Engineer: An arginine on one helix of the target, a GrpB family protein from Paenibacillus solanacearum, leans against the first helix of an 84-residue minibinder.

The target is: MERNVVIVPYRSDWSAQYEKASEEVKEVFGSAILGMEHIGSTSVKGLSAKPIIDFMVGVHDLSVVNPFIEPLRDIRFEHVFHPELPNRRFFRRGERGAGTHHLHIYTFGSDEWNQNLLFRNYLRANSDALKRYEQLKKQLADQYPQDRAAYTKAKHPFITEIIEMAKTSISF

The starting binder is: QSEEDLLEELYEFLQKNRDKIKNSDDFIKVLRDFLEELLEDDDPDSPDIKFVKELIEFFAEQGGDDGAYKKFFKLLSRSLYDPW

Computed backbone of the complex, before any changes:
Amino acid sequence: MERNVVIVPYRSDWSAQYEKASEEVKEVFGSAILGMEHIGSTSVKGLSAKPIIDFMVGVHDLSVVNPFIEPLRDIRFEHVFHPELPNRRFFRRGERGAGTHHLHIYTFGSDEWNQNLLFRNYLRANSDALKRYEQLKKQLADQYPQDRAAYTKAKHPFITEIIEMAKTSISF
Amino acid sequence: QSEEDLLEELYEFLQKNRDKIKNSDDFIKVLRDFLEELLEDDDPDSPDIKFVKELIEFFAEQGGDDGAYKKFFKLLSRSLYDPW
């Protein structure tokens, strides 16, 4: 194990990488898809990120995912079992430690689905929030260089605050 | 990336052995098994070995608290796979 995690400047071709993978996944799921969105740091123009494309699919009910596990494997999306997060199904593409895509599956319109969009859309619209998020991640990595749990936990208050600000900024 | 590779290896190892983990003591045993596999291939002084040793010490200090390793599974999955 010789490589450090690398955060790179935003790349304009990340949107095209999302679109290509999303078309392959749409072909697998067909009419089971109720929504599909580019999410994660690569979905925010100007945000430095690991070059891993996160995207999400919304379905009516998570039980519909089971028959798609093998078809998704045929297009190199490997199922990752995580019963500790029962409201998500997860697939990844790429070598271990060098993943290229993360596919998240939620119930369409669920809290998890909506919070991803709220956070993304706020960062897209608010360059100050974007810069604060980058700076926060750097500061936390410096503060907790050997404690991944503390690093992950310490990001959560910022993410929650942004989601709440996004909710109050949106006419419902 | 190499830290994410270790965490992915750990997560996959833990999930492969999930049926062996019924309590905190079982979890620690599986962590020690993972450490043994790493020691076959890595320098004993590597950051990866140091990290896993510290992890084992942390859970040993929890006094058999099953909640601690269950929270760790959730945090590990979030650390690896949350989009943000």
């Amino acid at each position: 194990m010789e490589r450090n995690v690398v955060i790179v400047p935003y790349r304009s071709d990340w949107s095209a990488q999302y679109e290509k993978a999303s078309e392959e996944v749409k072909e697998v799921f067909g009419s089971a898809i109720l929504g599909m969105e580019h999410i994660g740091s690569t979905s925010v123009k100007g945000l430095s990120a690991k070059p891993i494309i996160d995207f999400m699919v919304g379905v009516h009910d998570l039980s519909v995912v089971n028959p798609f596990i093998e078809p998704l494997r045929d297009i190199r999306f490997e199922h990752v079992f995580h019963p500790e997060l029962p409201n998500r199904r997860f697939f990844r593409r790429g070598e271990r430690g060098a993943g290229t895509h993360h596919l998240h599956i939620y119930t369409f319109g669920s809290d998890e689905w909506n919070q991803n969009l709220l956070f993304r859309n706020y960062l897209r619209a608010n360059s100050d929030a974007l810069k604060r998020y980058e700076q926060l991640k750097k500061q936390l990595a410096d503060q907790y260089p050997q404690d991944r749990a503390a690093y992950t936990k310490a990001k959560h208050p910022f993410i929650t605050e942004i989601i709440e600000m996004a909710k109050t900024s949106i006419s419902f | 990336q190499s830290e994410e590779d270790l965490l992915e290896e750990l997560y996959e190892f833990l999930q492969k052995n999930r049926d062996k983990i019924k309590n905190s003591d079982d979890f620690i045993k599986v962590l020690r098994d993972f450490l043994e596999e790493l020691l076959e291939d890595d320098d004993p002084d590597s950051p990866d070995i140091k990290f896993v040793k510290e992890l084992i010490e942390f859970f040993a200090e929890q006094g058999g608290d099953d909640g601690a390793y269950k929270k760790f599974f959730k945090l590990l999955s979030r650390s690896l796979y949350d989009p943000w």

Analyst: That is the target's Arg148. Every structure and outcome here comes from prediction, not measurement. Replacements are always in the binder, and residues with three-letter names are the target's unless marked otherwise.

Engineer: The binder's tail proline rests on Ile39, Asp54 and His104. Does proline 83 to glutamine give better affinity than the starting design?

Analyst: No, predicted affinity is far poorer. Glutamine keeps Asp54 and His104 and hydrogen-bonds to Asn116 and the Ser41 backbone, but leaves Ile39. That lost nonpolar contact may outweigh the new bonds. The start remains the working design, which changes only when a variant beats it.

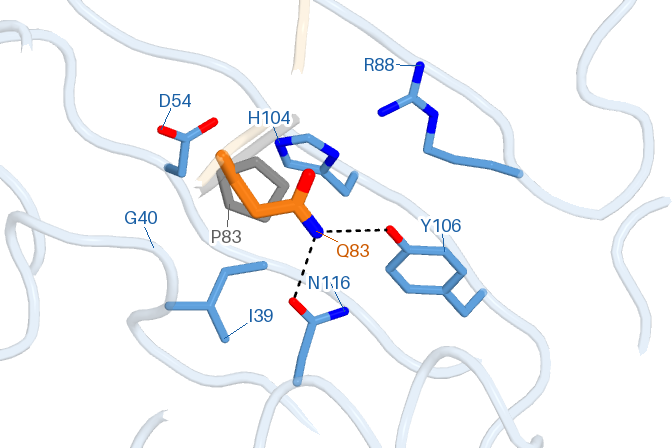
Proline 83 to glutamine near Ile39, Asp54 and Asn116, with the old side chain gray, the new one orange and target residues blue. Throughout, dashed lines are the polar contacts of just the one model drawn; the text goes by what most predictions agree on, which may be fewer bonds.

Engineer: Take serine 2 to glutamate, glutamate 3 to lysine, arginine 78 to tyrosine and tyrosine 81 to phenylalanine. The old glutamate lies on Arg148 and the old tyrosine on Val80, Phe90 and His102; the others hardly engage. True or false: affinity rises.

Analyst: False; predicted affinity goes down. The new tyrosine hydrogen-bonds to His156, but lysine moves to Met1, and phenylalanine trades His102 for His82 and Leu85. A salt bridge to Lys50 also disappears, which may contribute.

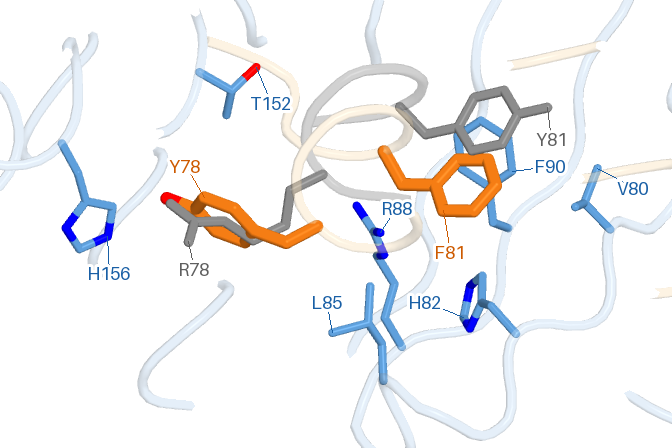
Tyrosine 81 to phenylalanine and arginine 78 to tyrosine, near His82, Phe90 and His156.

Engineer: Would glutamate 4 to histidine, aspartate 5 to leucine and proline 83 to glutamate leave binding unaffected? The old glutamate pairs with Lys50, the aspartate skims Arg96, and the proline sits on Ile39.

Analyst: Yes, essentially unaffected in the prediction. Histidine hydrogen-bonds to Arg148 and leucine covers Arg96. The new glutamate bonds to Tyr106 and Asn116 and, unlike glutamine, retains Ile39, perhaps explaining the tolerance, though the other replacements could be compensating.

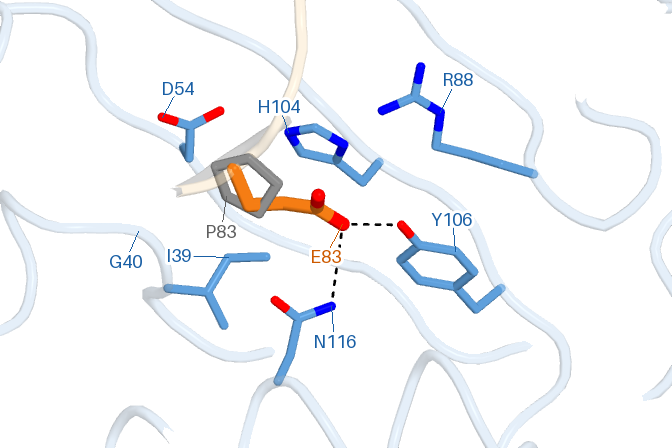
Proline 83 to glutamate, near Ile39, Tyr106 and Asn116.

Engineer: With glutamate 3 to aspartate, shortening a side chain that lies on Arg148, is binding tighter or looser?

Analyst: Neither; it is predicted to bind about as well. Aspartate settles against Arg3, so one arginine neighbour may substitute for another.

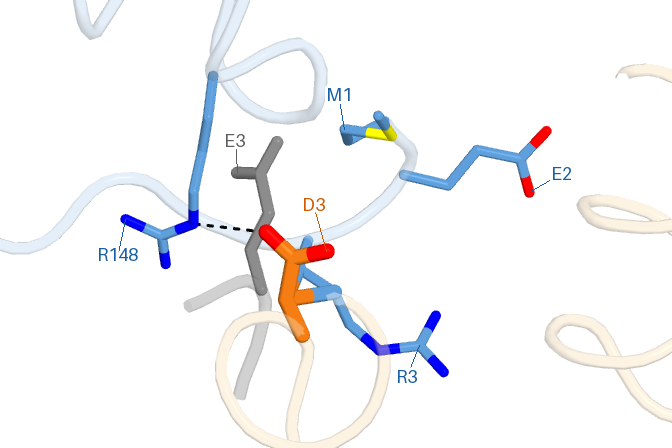
Glutamate 3 to aspartate, near Arg3 and Arg148.

Engineer: Would aspartate 5 to glutamate disrupt binding? The aspartate only grazes Arg96 and Gly97.

Analyst: No, it enhances predicted binding and enters the working design. Glutamate lies against Arg96, its extra methylene probably providing the reach to this positively charged loop residue.

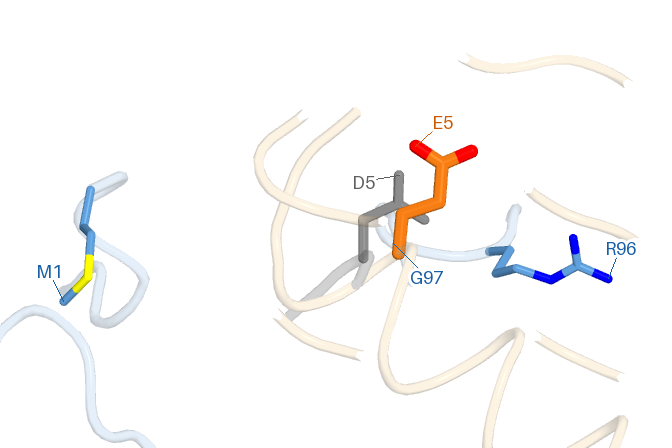
Aspartate 5 to glutamate, near Arg96 and Gly97.

Engineer: Consider glutamate 3 to aspartate, glutamate 8 to proline, glutamate 12 to tyrosine and phenylalanine 73 to valine. Position 3 now makes little contact, 8 and 12 pair with Arg92 and Arg96, and 73 meets Glu84. Help, hindrance or neither?

Analyst: A large predicted hindrance. Tyrosine finds Glu78, Val80 and Arg92, but both original salt bridges go and valine has no stable partner. Proline probably also strains the first helix.

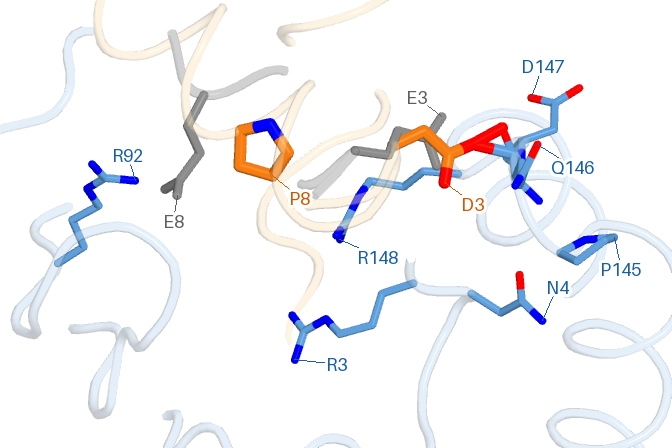
Glutamate 3 to aspartate and glutamate 8 to proline, near Arg3, Arg92 and Arg148.

Engineer: Do glutamate 5 to arginine, glutamate 9 to arginine, arginine 18 to lysine and serine 79 to glutamate improve affinity? Both old glutamates touch Arg96, the old arginine pairs with Glu84, and serine adjoins Arg148.

Analyst: No, computed affinity is much poorer. The new glutamate bridges Arg3 and Arg148, but lysine loses Glu84 and position 9 withdraws from Arg96. Added positive charge beside Arg96 is a plausible cost.

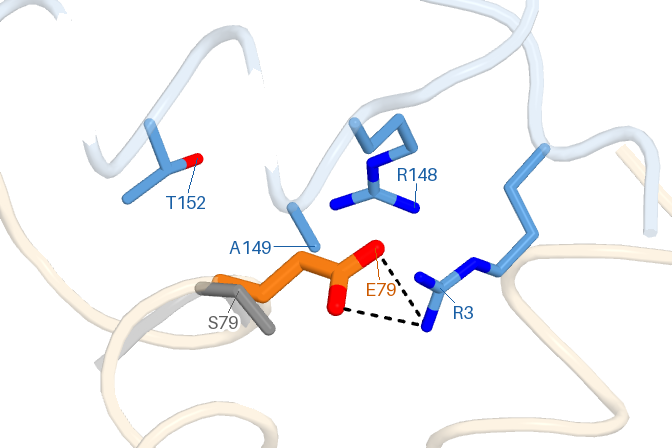
Serine 79 to glutamate, near Arg3 and Arg148.

Engineer: True or false: glutamate 3 to threonine, glutamate 9 to aspartate, phenylalanine 73 to lysine and serine 79 to tyrosine boost affinity. The first scarcely engages; the others touch Arg96, Glu84 and Arg148 respectively.

Analyst: False; modelled affinity falls. Threonine bonds to the Glu2 backbone, aspartate pairs with Arg96 and tyrosine reaches Tyr151. However, lysine finds no lasting partner and the binder's Arg18 loses its Glu84 salt bridge, which may outweigh those gains.

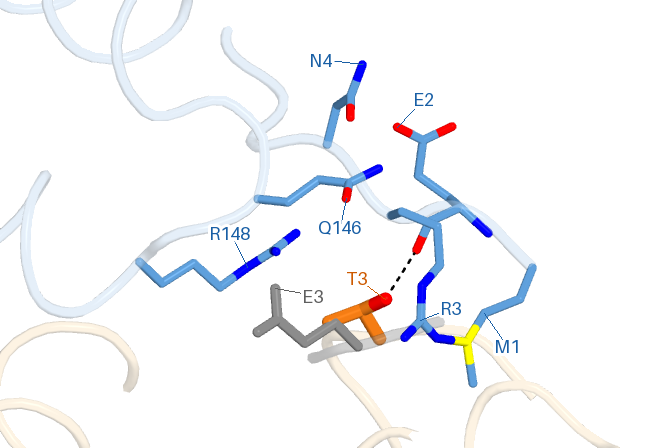
Glutamate 3 to threonine, near Glu2 and Arg148.

Engineer: Is binding unaffected by glutamate 5 to asparagine, glutamate 12 to phenylalanine, lysine 74 to glutamate and leucine 80 to phenylalanine? The old glutamates engage Arg96, lysine touches Glu84, and leucine brushes His102.

Analyst: No, predicted binding drops sharply. Position 12 spreads over Val80, Arg92 and Arg96, while the other three make little contact. Removing acids near Arg96 and adding one near Glu84 probably spoils the charge match.

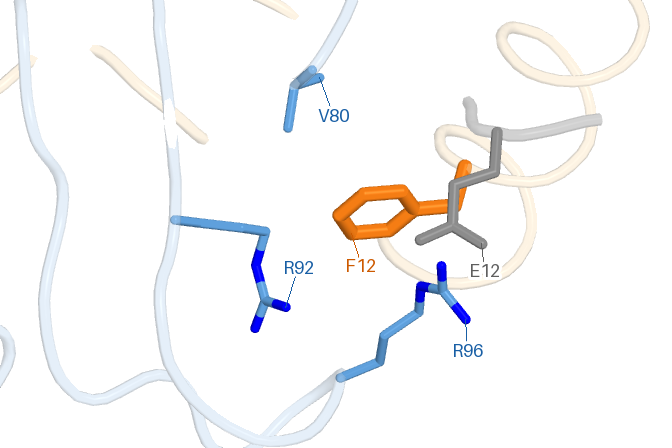
Glutamate 12 to phenylalanine, near Val80, Arg92 and Arg96.

Engineer: Tighter or looser with tyrosine 11 to tryptophan, leucine 75 to tyrosine and aspartate 82 to serine? The originals hydrogen-bond to Glu84, touch Ala149 and pair with Arg88, respectively.

Analyst: Much looser, by prediction. Tryptophan keeps a bond to the Phe81 backbone and meets His82, but all three contacts you name fade or vanish. The polar losses may matter most, though neither is isolated.

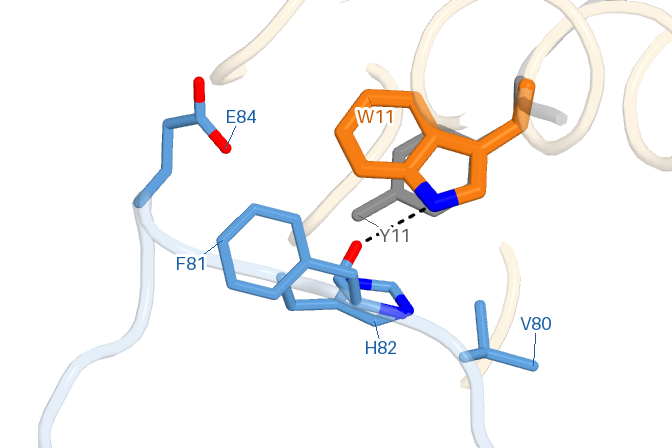
Tyrosine 11 to tryptophan, near Phe81, His82 and Glu84.

Engineer: Would glutamate 4 to aspartate, tyrosine 11 to phenylalanine, glutamate 12 to arginine and serine 79 to lysine disrupt binding? Position 4 bridges Lys50 and Arg148, 11 bonds to Phe81 and Glu84, 12 pairs with Arg96, and 79 adjoins Arg148.

Analyst: Yes, modelled binding is badly disrupted, and the binder shifts. Aspartate loses the bridges and phenylalanine the hydrogen bonds. Arginine pairs with Glu78 but crowds Arg96, while lysine turns to Glu161. The new positive charges may drive the displacement.

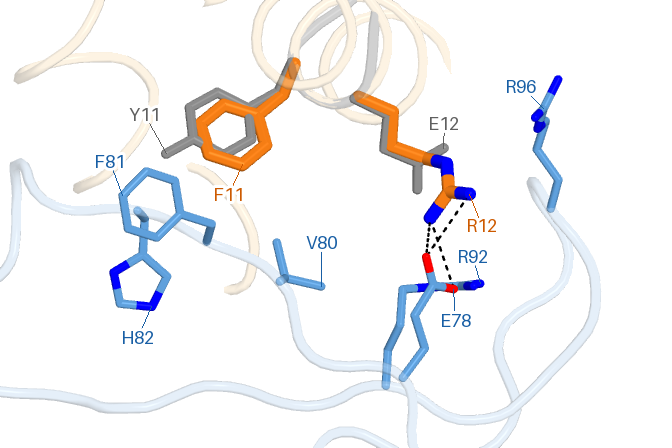
Tyrosine 11 to phenylalanine and glutamate 12 to arginine near Glu78, Val80 and Arg96, with the old binder superimposed on the new pose.

Engineer: What is your verdict on glutamate 4 to aspartate, glutamine 15 to methionine and serine 77 to phenylalanine? Glutamate bridges Lys50 and Arg148, glutamine hydrogen-bonds to Phe81 and Glu84, and serine hardly reaches His82.

Analyst: A predicted help, and all three join the working design. Aspartate keeps both bridges, methionine lies across Phe81 and Pro83, and phenylalanine nestles among His82, Leu85, Arg88 and Phe90. Burying more nonpolar surface is the likely benefit, though the credit belongs to the set.

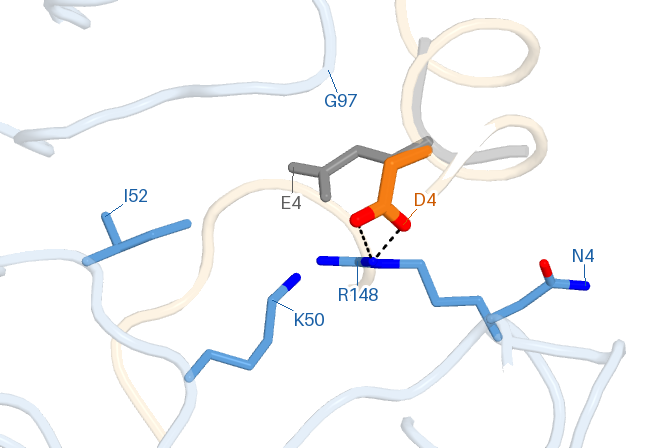
Glutamate 4 to aspartate, near Lys50 and Arg148.

Engineer: Does methionine 15 to lysine, at that contact with Phe81 and Pro83, give better affinity?

Analyst: No, expected affinity is far poorer. Lysine merely brushes Val80 and Phe81, suggesting that this nonpolar patch is a poor home for its charged tip.

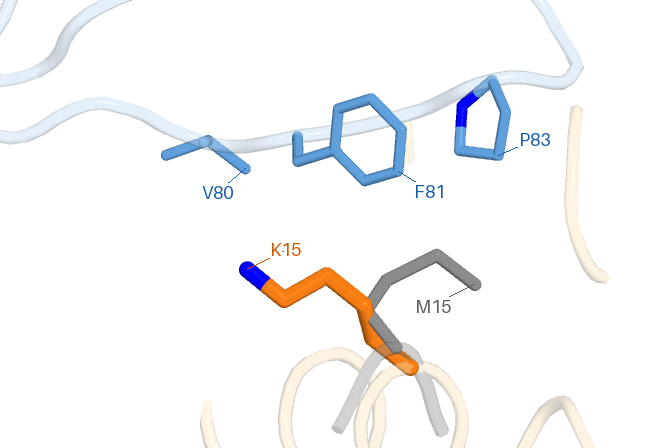
Methionine 15 to lysine, near Val80, Phe81 and Pro83.

Engineer: True or false: glutamate 3 to aspartate boosts affinity in this working design, where the glutamate touches Asn4.

Analyst: False; predicted affinity stays level. Aspartate again moves to Arg3, so the acid's length seems unimportant here.

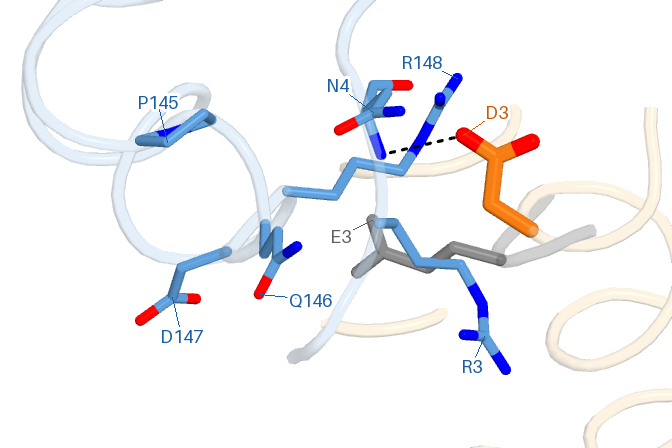
Glutamate 3 to aspartate, near Arg3 and Asn4.

Engineer: Do glutamate 3 to leucine, leucine 6 to phenylalanine, phenylalanine 73 to leucine and serine 79 to alanine leave binding unaffected? Position 3 touches Asn4, 6 nothing consistently, 73 Glu84, and 79 Arg148 and Thr152.

Analyst: No, predicted binding rises, and all four are carried forward. The binder's Leu3 fits against Arg3, Gln146 and Arg148, with a backbone bond to Glu2. Alanine preserves the backbone bond to Arg148, while positions 6 and 73 hardly engage. Closer packing around Arg148 may explain the joint gain.

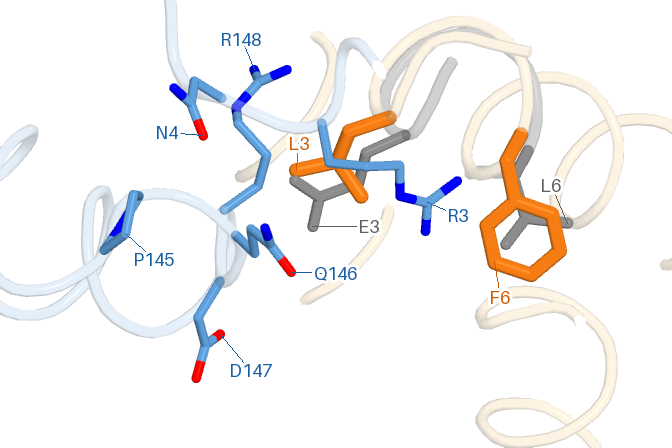
Glutamate 3 to leucine and leucine 6 to phenylalanine, near Arg3, Gln146 and Arg148.

Engineer: Tighter or looser with leucine 3 to glutamine, tyrosine 81 to leucine, proline 83 to lysine and tryptophan 84 to phenylalanine? The first three touch Arg148, Phe90 and Ile39 respectively; tryptophan sits among Val44, Phe119 and Arg120, hydrogen-bonded to Asn116.

Analyst: Far looser in the prediction, which cannot place the binder reliably, so new contacts are unknown. Shrinking two aromatic residues may help unseat the tail.

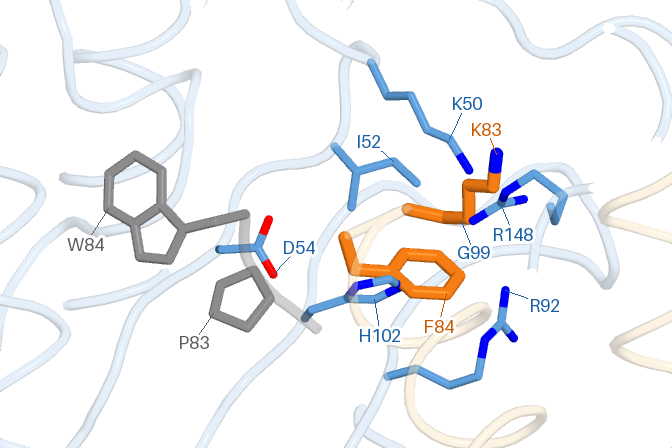
Tryptophan 84 to phenylalanine and proline 83 to lysine, overlaid on the earlier design's pose, with Lys50, Asp54 and His102 drawn.

Engineer: Would glutamine 1 to alanine, tyrosine 11 to alanine, alanine 79 to asparagine and proline 83 to tryptophan disrupt binding? Glutamine skims Glu2, tyrosine engages Val80 and Phe81, alanine adjoins Arg148, and proline rests on Ile39.

Analyst: Yes, predicted binding is severely disrupted, again without a trustworthy arrangement. Losing the tyrosine ring or overfilling the proline's site could be responsible, but no contacts can confirm that.

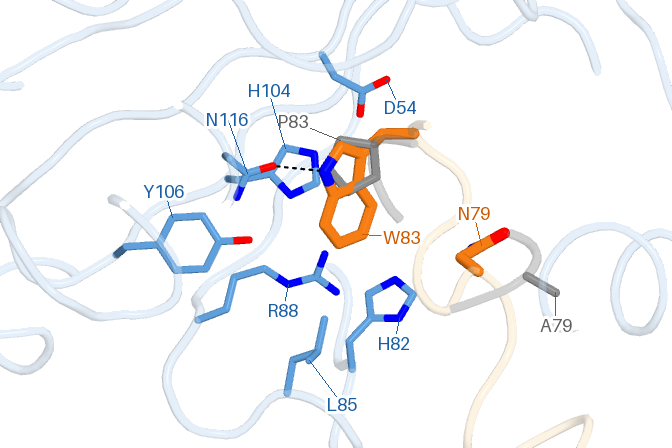
Proline 83 to tryptophan and alanine 79 to asparagine, with Asp54, Arg88 and His104 drawn.

Engineer: Help, hindrance or neither: arginine 18 to tyrosine, proline 47 to histidine and lysine 74 to isoleucine? Arginine touches Phe81, proline grazes Arg3, and lysine meets Glu84 and Leu85.

Analyst: Neither, as computed. Tyrosine adds Pro83 and a hydrogen bond to Glu84, while the others keep their neighbours. The contacts do not clearly explain why nothing is gained.

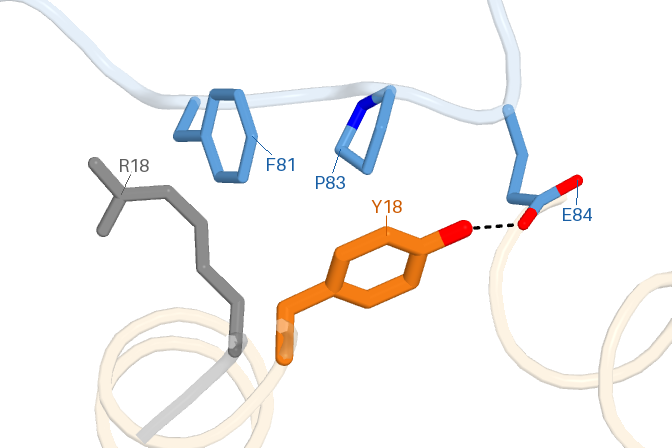
Arginine 18 to tyrosine, near Phe81, Pro83 and Glu84.

Engineer: Which design comes out best?

Analyst: The binder that has acquired Leu3, Asp4, Glu5, Phe6, Met15, Leu73, Phe77 and Ala79. Its interface is confidently modelled, and its predicted binding is far better than the start's.

Its sequence is: QSLDEFLEELYEFLMKNRDKIKNSDDFIKVLRDFLEELLEDDDPDSPDIKFVKELIEFFAEQGGDDGAYKKFLKLLFRALYDPW

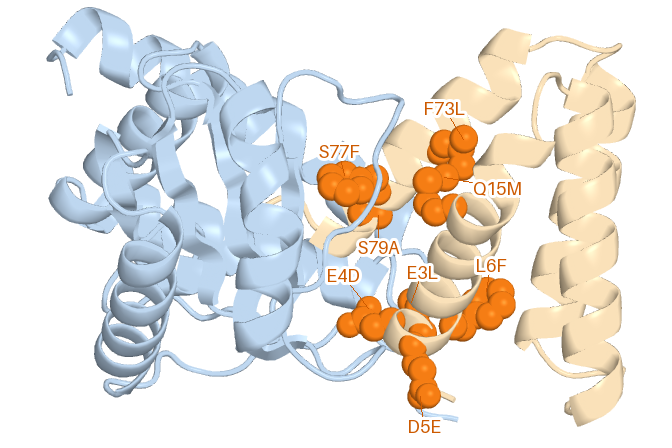
The final complex, with the target pale blue, the binder pale orange and side chains that differ from the start as orange spheres.

Engineer: What does this target want from a binder?

Analyst: The predictions favor an acidic first helix, with binder position 4 facing Lys50 and Arg148, position 8 facing Arg92, and 5, 9 and 12 beside Arg96. At 5, glutamate does better than aspartate. They also favor nonpolar packing: methionine at 15 on Phe81 and Pro83, phenylalanine at 77 by Leu85 and Phe90, and leucine at 3 with a small residue at 79 around Arg148, although those gains come in groups.

The best design also retains its own Tyr11 and Tyr81 as aromatic contacts, its Asp82 against the target's Arg88, and its Trp84 enclosed at the tail. Position 83 seems to need contact with Ile39, which proline supplies.

The poorer variants argue against lysine at 15 and glutamine at 83, each tested alone. With less certainty, they also warn against positive charge near Arg96, proline within the first helix, larger residues at 79 and smaller ones in place of the tail's aromatics.